Changes to a nanobody modelled against a class II aldolase/adducin domain protein

The target was the class II aldolase/adducin N-terminal domain-containing protein from Alkalispirochaeta.

Target sequence: MLLVMNMEGDVLEGEGRPSTEYKLHREVYRRRSDITAVIHAHPPKAVAFTIAGRRLDTGLLPECVVTLGNVPVAPYALPGTEALPRSMTELICLSDVVLLARHGSVTAGTSLGEAFKKLEKLEQCAQIQLYAEALGGPKPFSSREIADLEGLRGHYGVNSRTMSFGEA

Starting nanobody, numbered sequentially along the chain: QVQLQESGGGLVQPGGSLRLSCAASGSISSFYFTGWYRQAPGKQRELVAAIIEGYPPAYADSVKGRFTISRDNAKNTVYLQMNSLKPEDTAVYYCTALSAEDGEYYWGQGTQVTVSS

Here is the predicted structure of the unmutated complex.
């Protein structure tokens, strides 16, 4: 289910009932005054990592390093309860993109297009990692290579809030 | 039931250092997220530093390179080493933790840090 809402709580896109997960959108807007668009979705490949207990490594692809950063996973919380938005509250303060264990994703941006592009890249990164695993496993970048990529964010005008892949 | 207790605050001169501690007690199994927030008078509470289980530490831009968060699992304690302190760092510092068991955040009562000449 894809649910798109604006800051006033109007459902802009989505099937089904927004009342069960509306609180996710509301919580993001409460904590992030810089955000004007939020997408909650159930990307199957990205979610699969949270079910398998495997880390989705966005550090495997240059554009995912630059645009997504290191994506945190909120621990499992019962859908439809206040525990769900609370599980991600502090994580969304650190990252525009958060995975919800056994459930879905939340992506945030200053426009619906921006938030949707983050969702697409998240699922693309998950898909490519699945293929790399099937081919014998991914080979990660070095710490130097990651640092170089993170340094490119300003050059490309990336304004997303992201978590780094490694700091001393 | 989880309780968090901060300590280590105080008055320090600009350029000085302090180390804050946050000791957790009670029924404790594991914390997914632990972090430090601060709130200056008349301002919103802001995240300073965090440890997310399985991830490198995260820091607010304003403190990167000056502050270091760490955790001692044996003592069930989270630390914030604050170096090169500035008057802008003056605030009440709060420790928080998210329990993986119940999905709830726990907060300490806060410790005052004052940086003045």
């Amino acid at each position: 289910m894809l649910l798109v809402m604006n800051m006033e709580g109007d459902v802009l896109e989505g099937e089904g009932r927004p009342s069960t997960e509306y609180k996710l959108h509301r919580e993001v807007y409460r904590r992030r005054s810089d955000i004007t668009a939020v997408i909650h979705a159930h990307p199957p490949k990205a979610v699969a990592f949270t079910i398998a207990g495997r880390r989705l490594d966005t550090g495997l692809l240059p554009e995912c390093v630059v645009t997504l950063g290191n994506v945190p996973v909120a621990p499992y919380a019962l859908p439809g309860t206040e525990a769900l938005p609370r599980s991600m509250t502090e994580l969304i303060c650190l990252s525009d993109v958060v995975l919800l264990a056994r459930h879905g994703s939340v992506t945030a941006g200053t426009s619906l297009g921006e938030a949707f592009k983050k969702l697409e890249k998240l699922e693309q990164c998950a898909q490519i990692q699945l293929y790399a695993e099937a081919l014998g496993g991914p080979k990660p970048f070095s710490s130097r290579e990651i640092a170089d990529l993170e340094g490119l964010r300003g050059h490309y005008g990336v304004n997303s809030r992201t978590m780094s892949f490694g700091e001393a | 039931q989880v309780q968090l207790q901060e300590s280590g605050g105080g008055l320090v001169q600009p350029g000085g250092s302090l180390r804050l501690s946050c000791a957790a007690s009670g029924s404790i199994s594991s914390f997914y997220f632990t972090g430090w927030y601060r709130q200056a008078p008349g301002k919103q509470r802001e995240l300073v530093a965090a440890i997310i289980e399985g991830y490198p530490p995260a820091y607010a831009d304003s403190v990167k390179g000056r502050f270091t968060i760490s955790r001692d699992n044996a003592k069930n304690t989270v630390y914030l080493q604050m170096n090169s302190l500035k008057p802008e760092d003056t605030a009440v510092y709060y420790c928080t933790a998210l329990s993986a068991e119940d999905g709830e955040y726990y907060w300490g009562q806060g410790t005052q840090v004052t940086v003045s000449s």

None of these binders was made or assayed, and all structures and effects on binding are computed predictions.

The first mutant combined Tyr32→Asp in CDR1 with Ile52→Leu in CDR2, and predicted affinity fell. In the parent, Tyr32 hydrogen-bonded to the backbone of target Val73 and lay against Pro75 and Leu91, while Ile52 touched target Leu91, Leu94 and Met163. The mutant could not be placed reliably. A carboxylate probably suited this nonpolar surface poorly, although the changes were not separated.

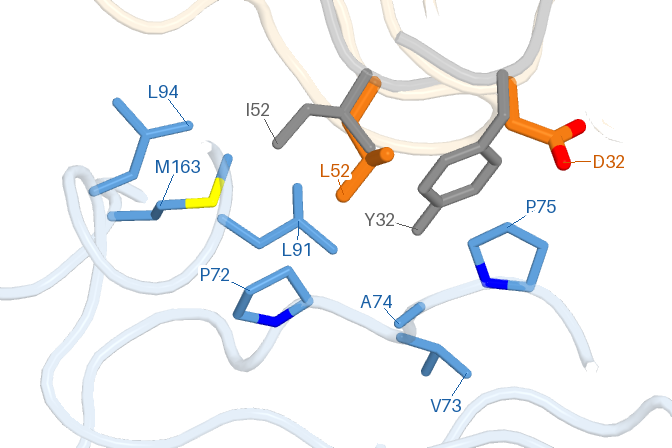
Tyr32→Asp and Ile52→Leu near target Val73, Pro75, Leu91 and Leu94, with old side chains gray, new ones orange and target residues blue. Only one of the repeated predictions is pictured each time, with dashes for its possible hydrogen bonds; a bond that most other predictions lack is treated as absent in the text.

Tyr55→Val with Pro56→Ile, both in CDR2, gave a poorer predicted binder. Tyr55 had covered target Asn70, Val71, Pro72 and Met163 and hydrogen-bonded to the backbone of Val71 and Val73; Pro56 had rested on target Phe165 and Gly166. No dependable pose emerged. Losing either tyrosine's polar reach or proline's rigidity could have been responsible.

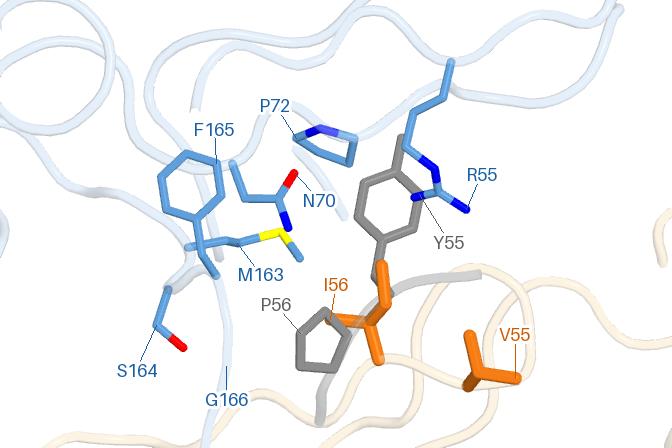
Tyr55→Val and Pro56→Ile, laid onto the parent's pose, near target Asn70, Pro72, Met163 and Phe165.

With Tyr55→Trp alone, computed binding went down. The binding mode became uncertain, suggesting that a bulkier ring without the hydroxyl could not reproduce tyrosine's fit against the target's Asn70–Val73 loop.

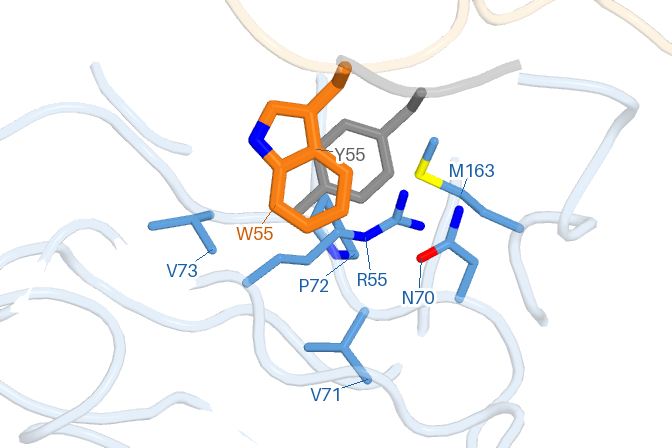
Tyr55→Trp beside target Asn70, Val71, Pro72 and Val73.

Predicted affinity fell for Tyr55→His paired with Tyr105→Glu in CDR3. The parent's Tyr105 lay against target Glu90 and hydrogen-bonded to its backbone. The mutant had no reliable pose, but the new glutamate may have been repelled by Glu90, and histidine may have fallen short of Tyr55's backbone partners.

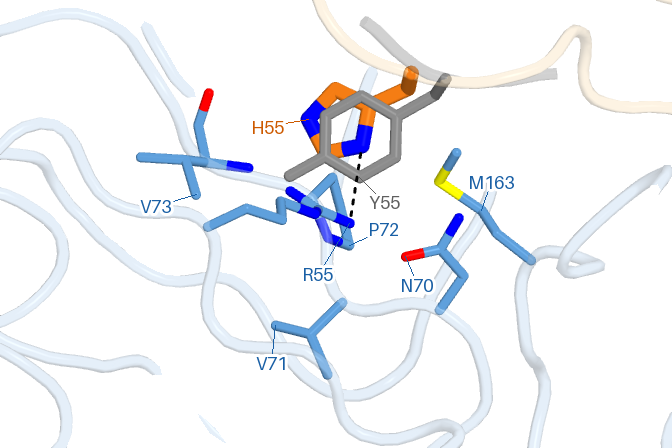
Tyr55→His beside target Asn70, Val71, Val73 and Met163.

Tyr55→Asp with Leu98→Phe in CDR3 left computed binding about the same, and the parent was retained. Asp55 gave up tyrosine's backbone bonds but formed a salt bridge with the target's Arg55 and a hydrogen bond to its Asn70. Phe98 contacted target Arg86 and Ser87, whereas leucine had touched Pro75. Gains and losses may have cancelled.

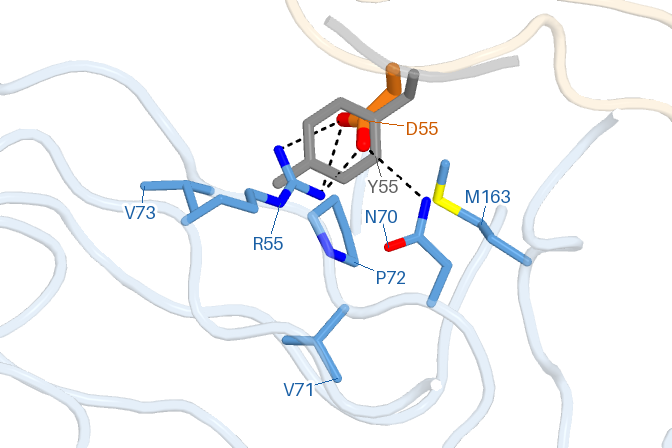
Tyr55→Asp near target Arg55, Asn70 and Met163.

The mutant carrying Tyr32→Asn and Tyr105→Phe was a poorer predicted binder. It lacked a trustworthy pose. The changes removed the ring that had lain on target Pro75 and the hydroxyl that may have bonded to the target's Glu90 backbone, and either loss could have mattered.

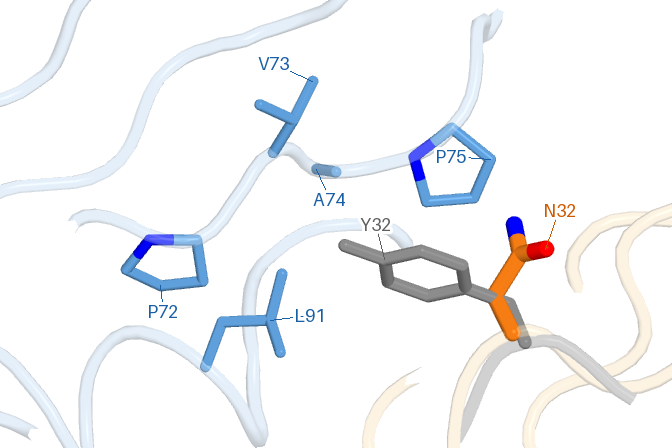
Tyr32→Asn, laid onto the parent's pose, near target Val73, Pro75 and Leu91.

Ala100→Glu and Gly103→Ile were introduced together in CDR3, and predicted affinity rose sharply. Gly103 had only grazed target Arg86. Ile103 settled against target Pro75, Ala83, Arg86 and Ser87, and its backbone hydrogen-bonded to Arg86. Glu100 brushed Pro75, where alanine had made no lasting contact. The added nonpolar bulk at 103 seemed the likelier cause, but was not tested alone. This mutant became the parent.

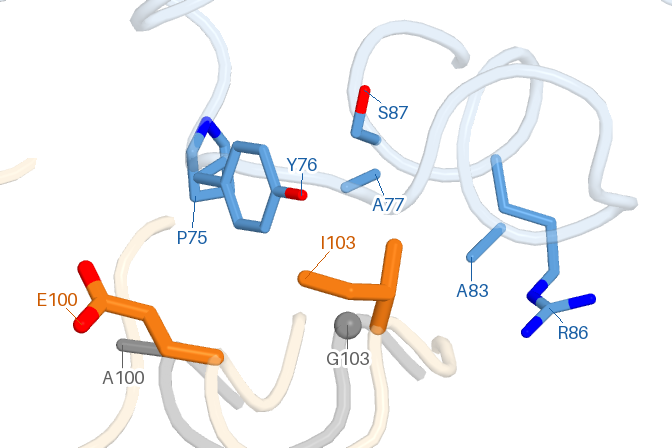
Ala100→Glu and Gly103→Ile near target Pro75, Ala83, Arg86 and Ser87.

Tyr32→Asp, now by itself, made a poorer predicted binder. Aspartate hardly reached target Val73 and Pro75, and both binder residue 32 and Tyr55 lost their hydrogen bonds to the Val73 backbone. The large ring therefore appeared to cover this patch and also to help position its CDR2 neighbour.

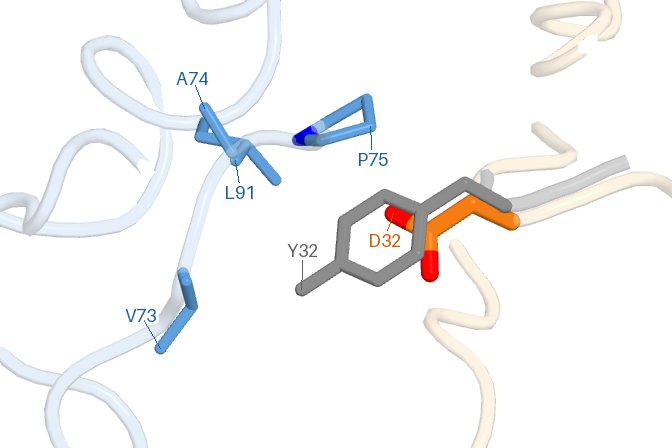
Tyr32→Asp near target Val73, Pro75 and Leu91.

Computed binding went down with Tyr55→Arg and Glu104→Gln. The new arginine hydrogen-bonded to target Asn70 and the Val71 backbone, but lost the packing on Pro72 and Met163 and brought a positive charge close to the target's own Arg55. In CDR3, Gln104 still touched target Arg86 but lacked glutamate's salt bridge. Both changes plausibly worsened the charge match.

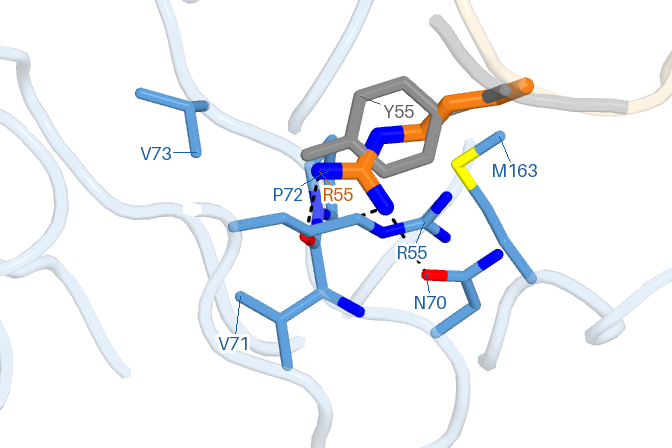
Tyr55→Arg beside target Arg55, Asn70 and Val71.

For Ala58→Leu in CDR2 with Leu98→Gln, predicted affinity fell. Leu58 contacted target Leu94 and Met163, where alanine had only skimmed Leu94. Gln98 traded packing on target Pro75 for a hydrogen bond to the Ser87 backbone. Meanwhile, binder Tyr32 left target Leu91 and binder Ile103 lost its bond to Arg86, so the new contacts may have come at the expense of established ones.

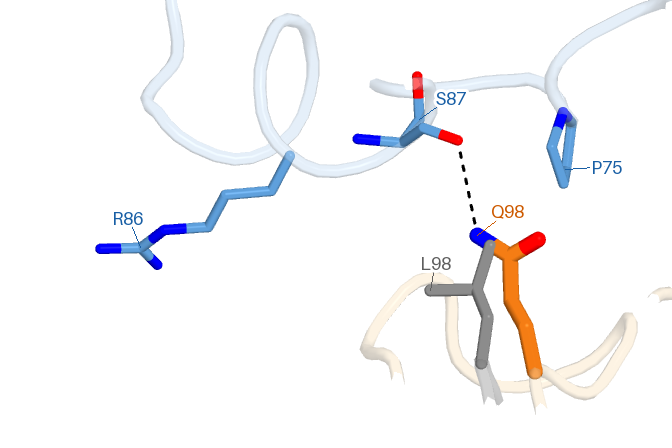
Leu98→Gln near target Pro75, Arg86 and Ser87.

The single change Leu98→Ile yielded a much better predicted binder. Residue 98 moved from target Pro75 to Glu90. Binder Tyr32 exchanged its contacts with target Val73 and Leu91 for packing and a backbone hydrogen bond at Ser87, and framework Tyr37 gained a hydrogen bond to target Arg31. Because the residues are isomers, the benefit probably came from shape, with branching nearer the backbone letting the surrounding side chains resettle. The change was carried forward.

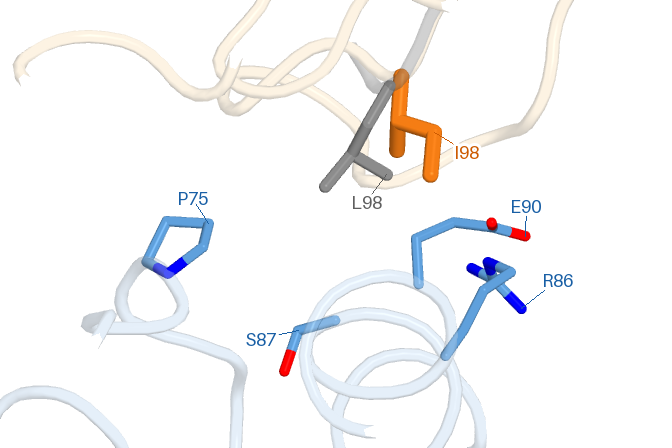
Leu98→Ile near target Pro75, Ser87 and Glu90.

With Ile52→Val and Glu53→Arg in CDR2, computed binding went up. Val52 kept target Leu91 and Met163 but no longer reached Leu94, which framework Leu47 also left. Neither glutamate nor arginine at 53 touched the target consistently. The contacts did not explain the gain. Both changes passed into the new parent.

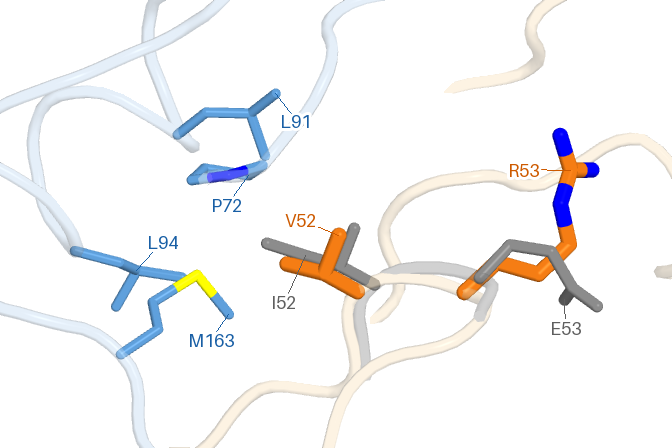
Ile52→Val and Glu53→Arg, with target Leu91, Leu94 and Met163.

Asp102→Thr with Ile103→Pro in CDR3 caused a large fall in predicted affinity. Asp102 had only lightly touched target Arg86, and threonine made no stable contact. Pro103 retained Ser87 and the backbone bond to Arg86 but lost the packing on target Pro75, Ala83 and Arg86. Binder Glu104 also lost its salt bridge. Reduced coverage and a constrained loop were likely contributors, although removing the charge at 102 may also have counted.

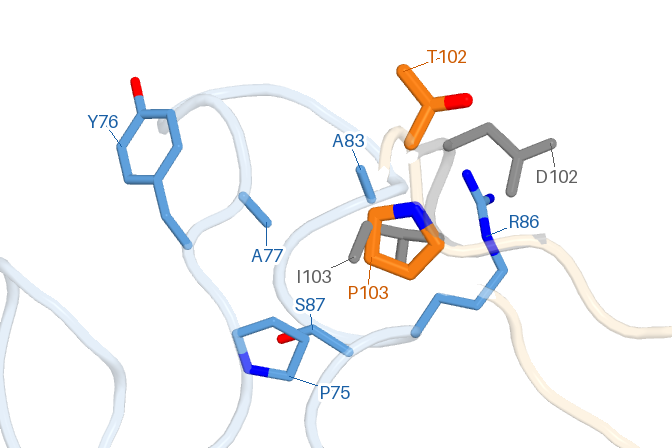
Asp102→Thr and Ile103→Pro near target Pro75, Ala83, Arg86 and Ser87.

Phe33→Lys in CDR1 produced a far poorer predicted binder. Phenylalanine had lain against target Glu90, and the mutant adopted no convincing pose. Although lysine could in principle pair with that glutamate, the site apparently depended more on the ring's flat, nonpolar surface.

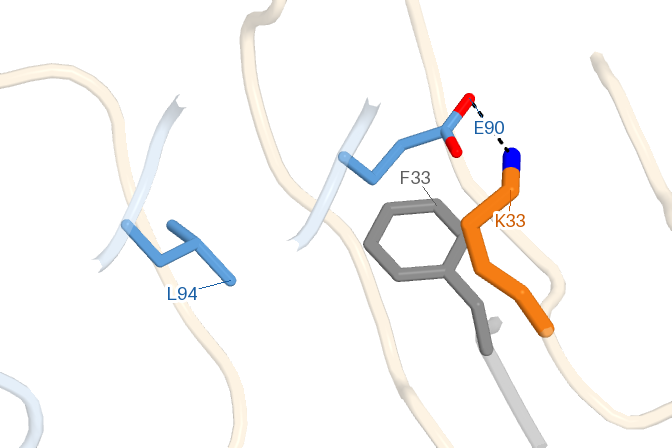
Phe33→Lys near target Glu90 and Leu94.

After Val52→Tyr and Glu104→Tyr, computed binding went down steeply. Tyr52 reached target Pro72 and Val73, bonding to the latter's backbone, but left Met163. Tyr104 made no sustained contact, forfeiting the salt bridge to target Arg86. Binder Tyr32 lost its packing on Ser87, and Tyr37 its bond to target Arg31. Crowding at 52, the missing charge at 104, or both could explain the result.

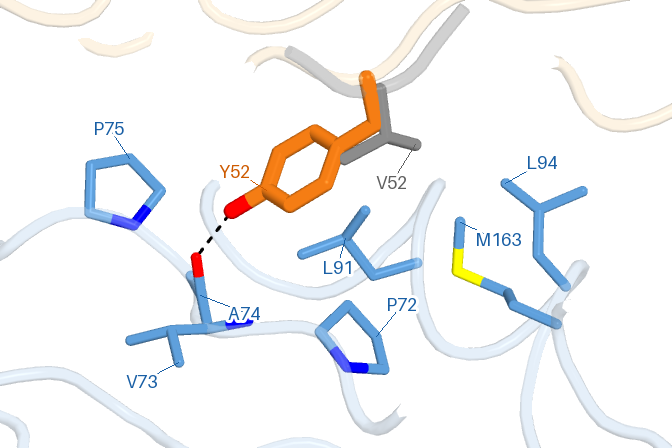
Val52→Tyr near target Pro72, Val73, Leu91 and Met163.

The best design carried Ile52→Val, Glu53→Arg, Leu98→Ile, Ala100→Glu and Gly103→Ile. It was a far better predicted binder than the starting nanobody, and its interface was modelled with confidence.

Final sequence: QVQLQESGGGLVQPGGSLRLSCAASGSISSFYFTGWYRQAPGKQRELVAAIVRGYPPAYADSVKGRFTISRDNAKNTVYLQMNSLKPEDTAVYYCTAISEEDIEYYWGQGTQVTVSS

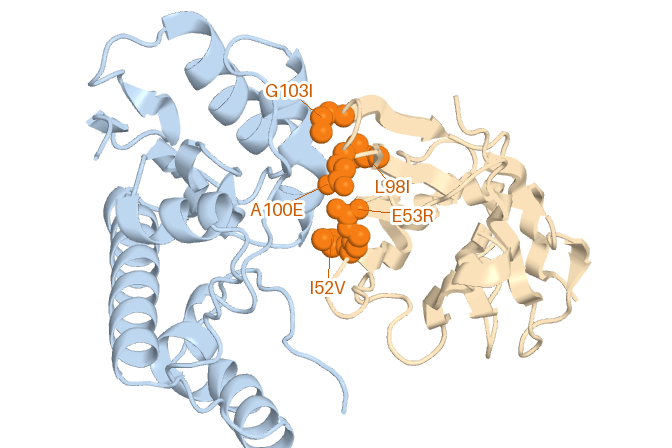
The whole final complex, with the target pale blue, the binder pale orange and side chains that differ from the start as orange spheres.

Overall, the predictions favored branched nonpolar side chains in CDR3: isoleucine at 98 against target Glu90 and, on paired evidence, isoleucine at 103 against Pro75, Ala83, Arg86 and Ser87. They favored keeping aromatic rings at binder positions 32, over target Pro75 and Ser87, and 33, over Glu90, which binder Tyr37 and Tyr105 also engaged. The best design held a compact valine at 52 against target Leu91 and Met163, proline at 56 against Phe165, and glutamate at 104 opposite Arg86. At binder position 55, tyrosine suited the target's Asn70–Val73 loop, and only aspartate, paired with the target's Arg55 and accompanied by Leu98→Phe, gave comparable predicted binding. The predictions argued against aspartate at 32, lysine at 33 and tryptophan at 55 and, less directly, against tyrosine at 52, arginine at 55, proline at 103 and removal of the negative charge at 104.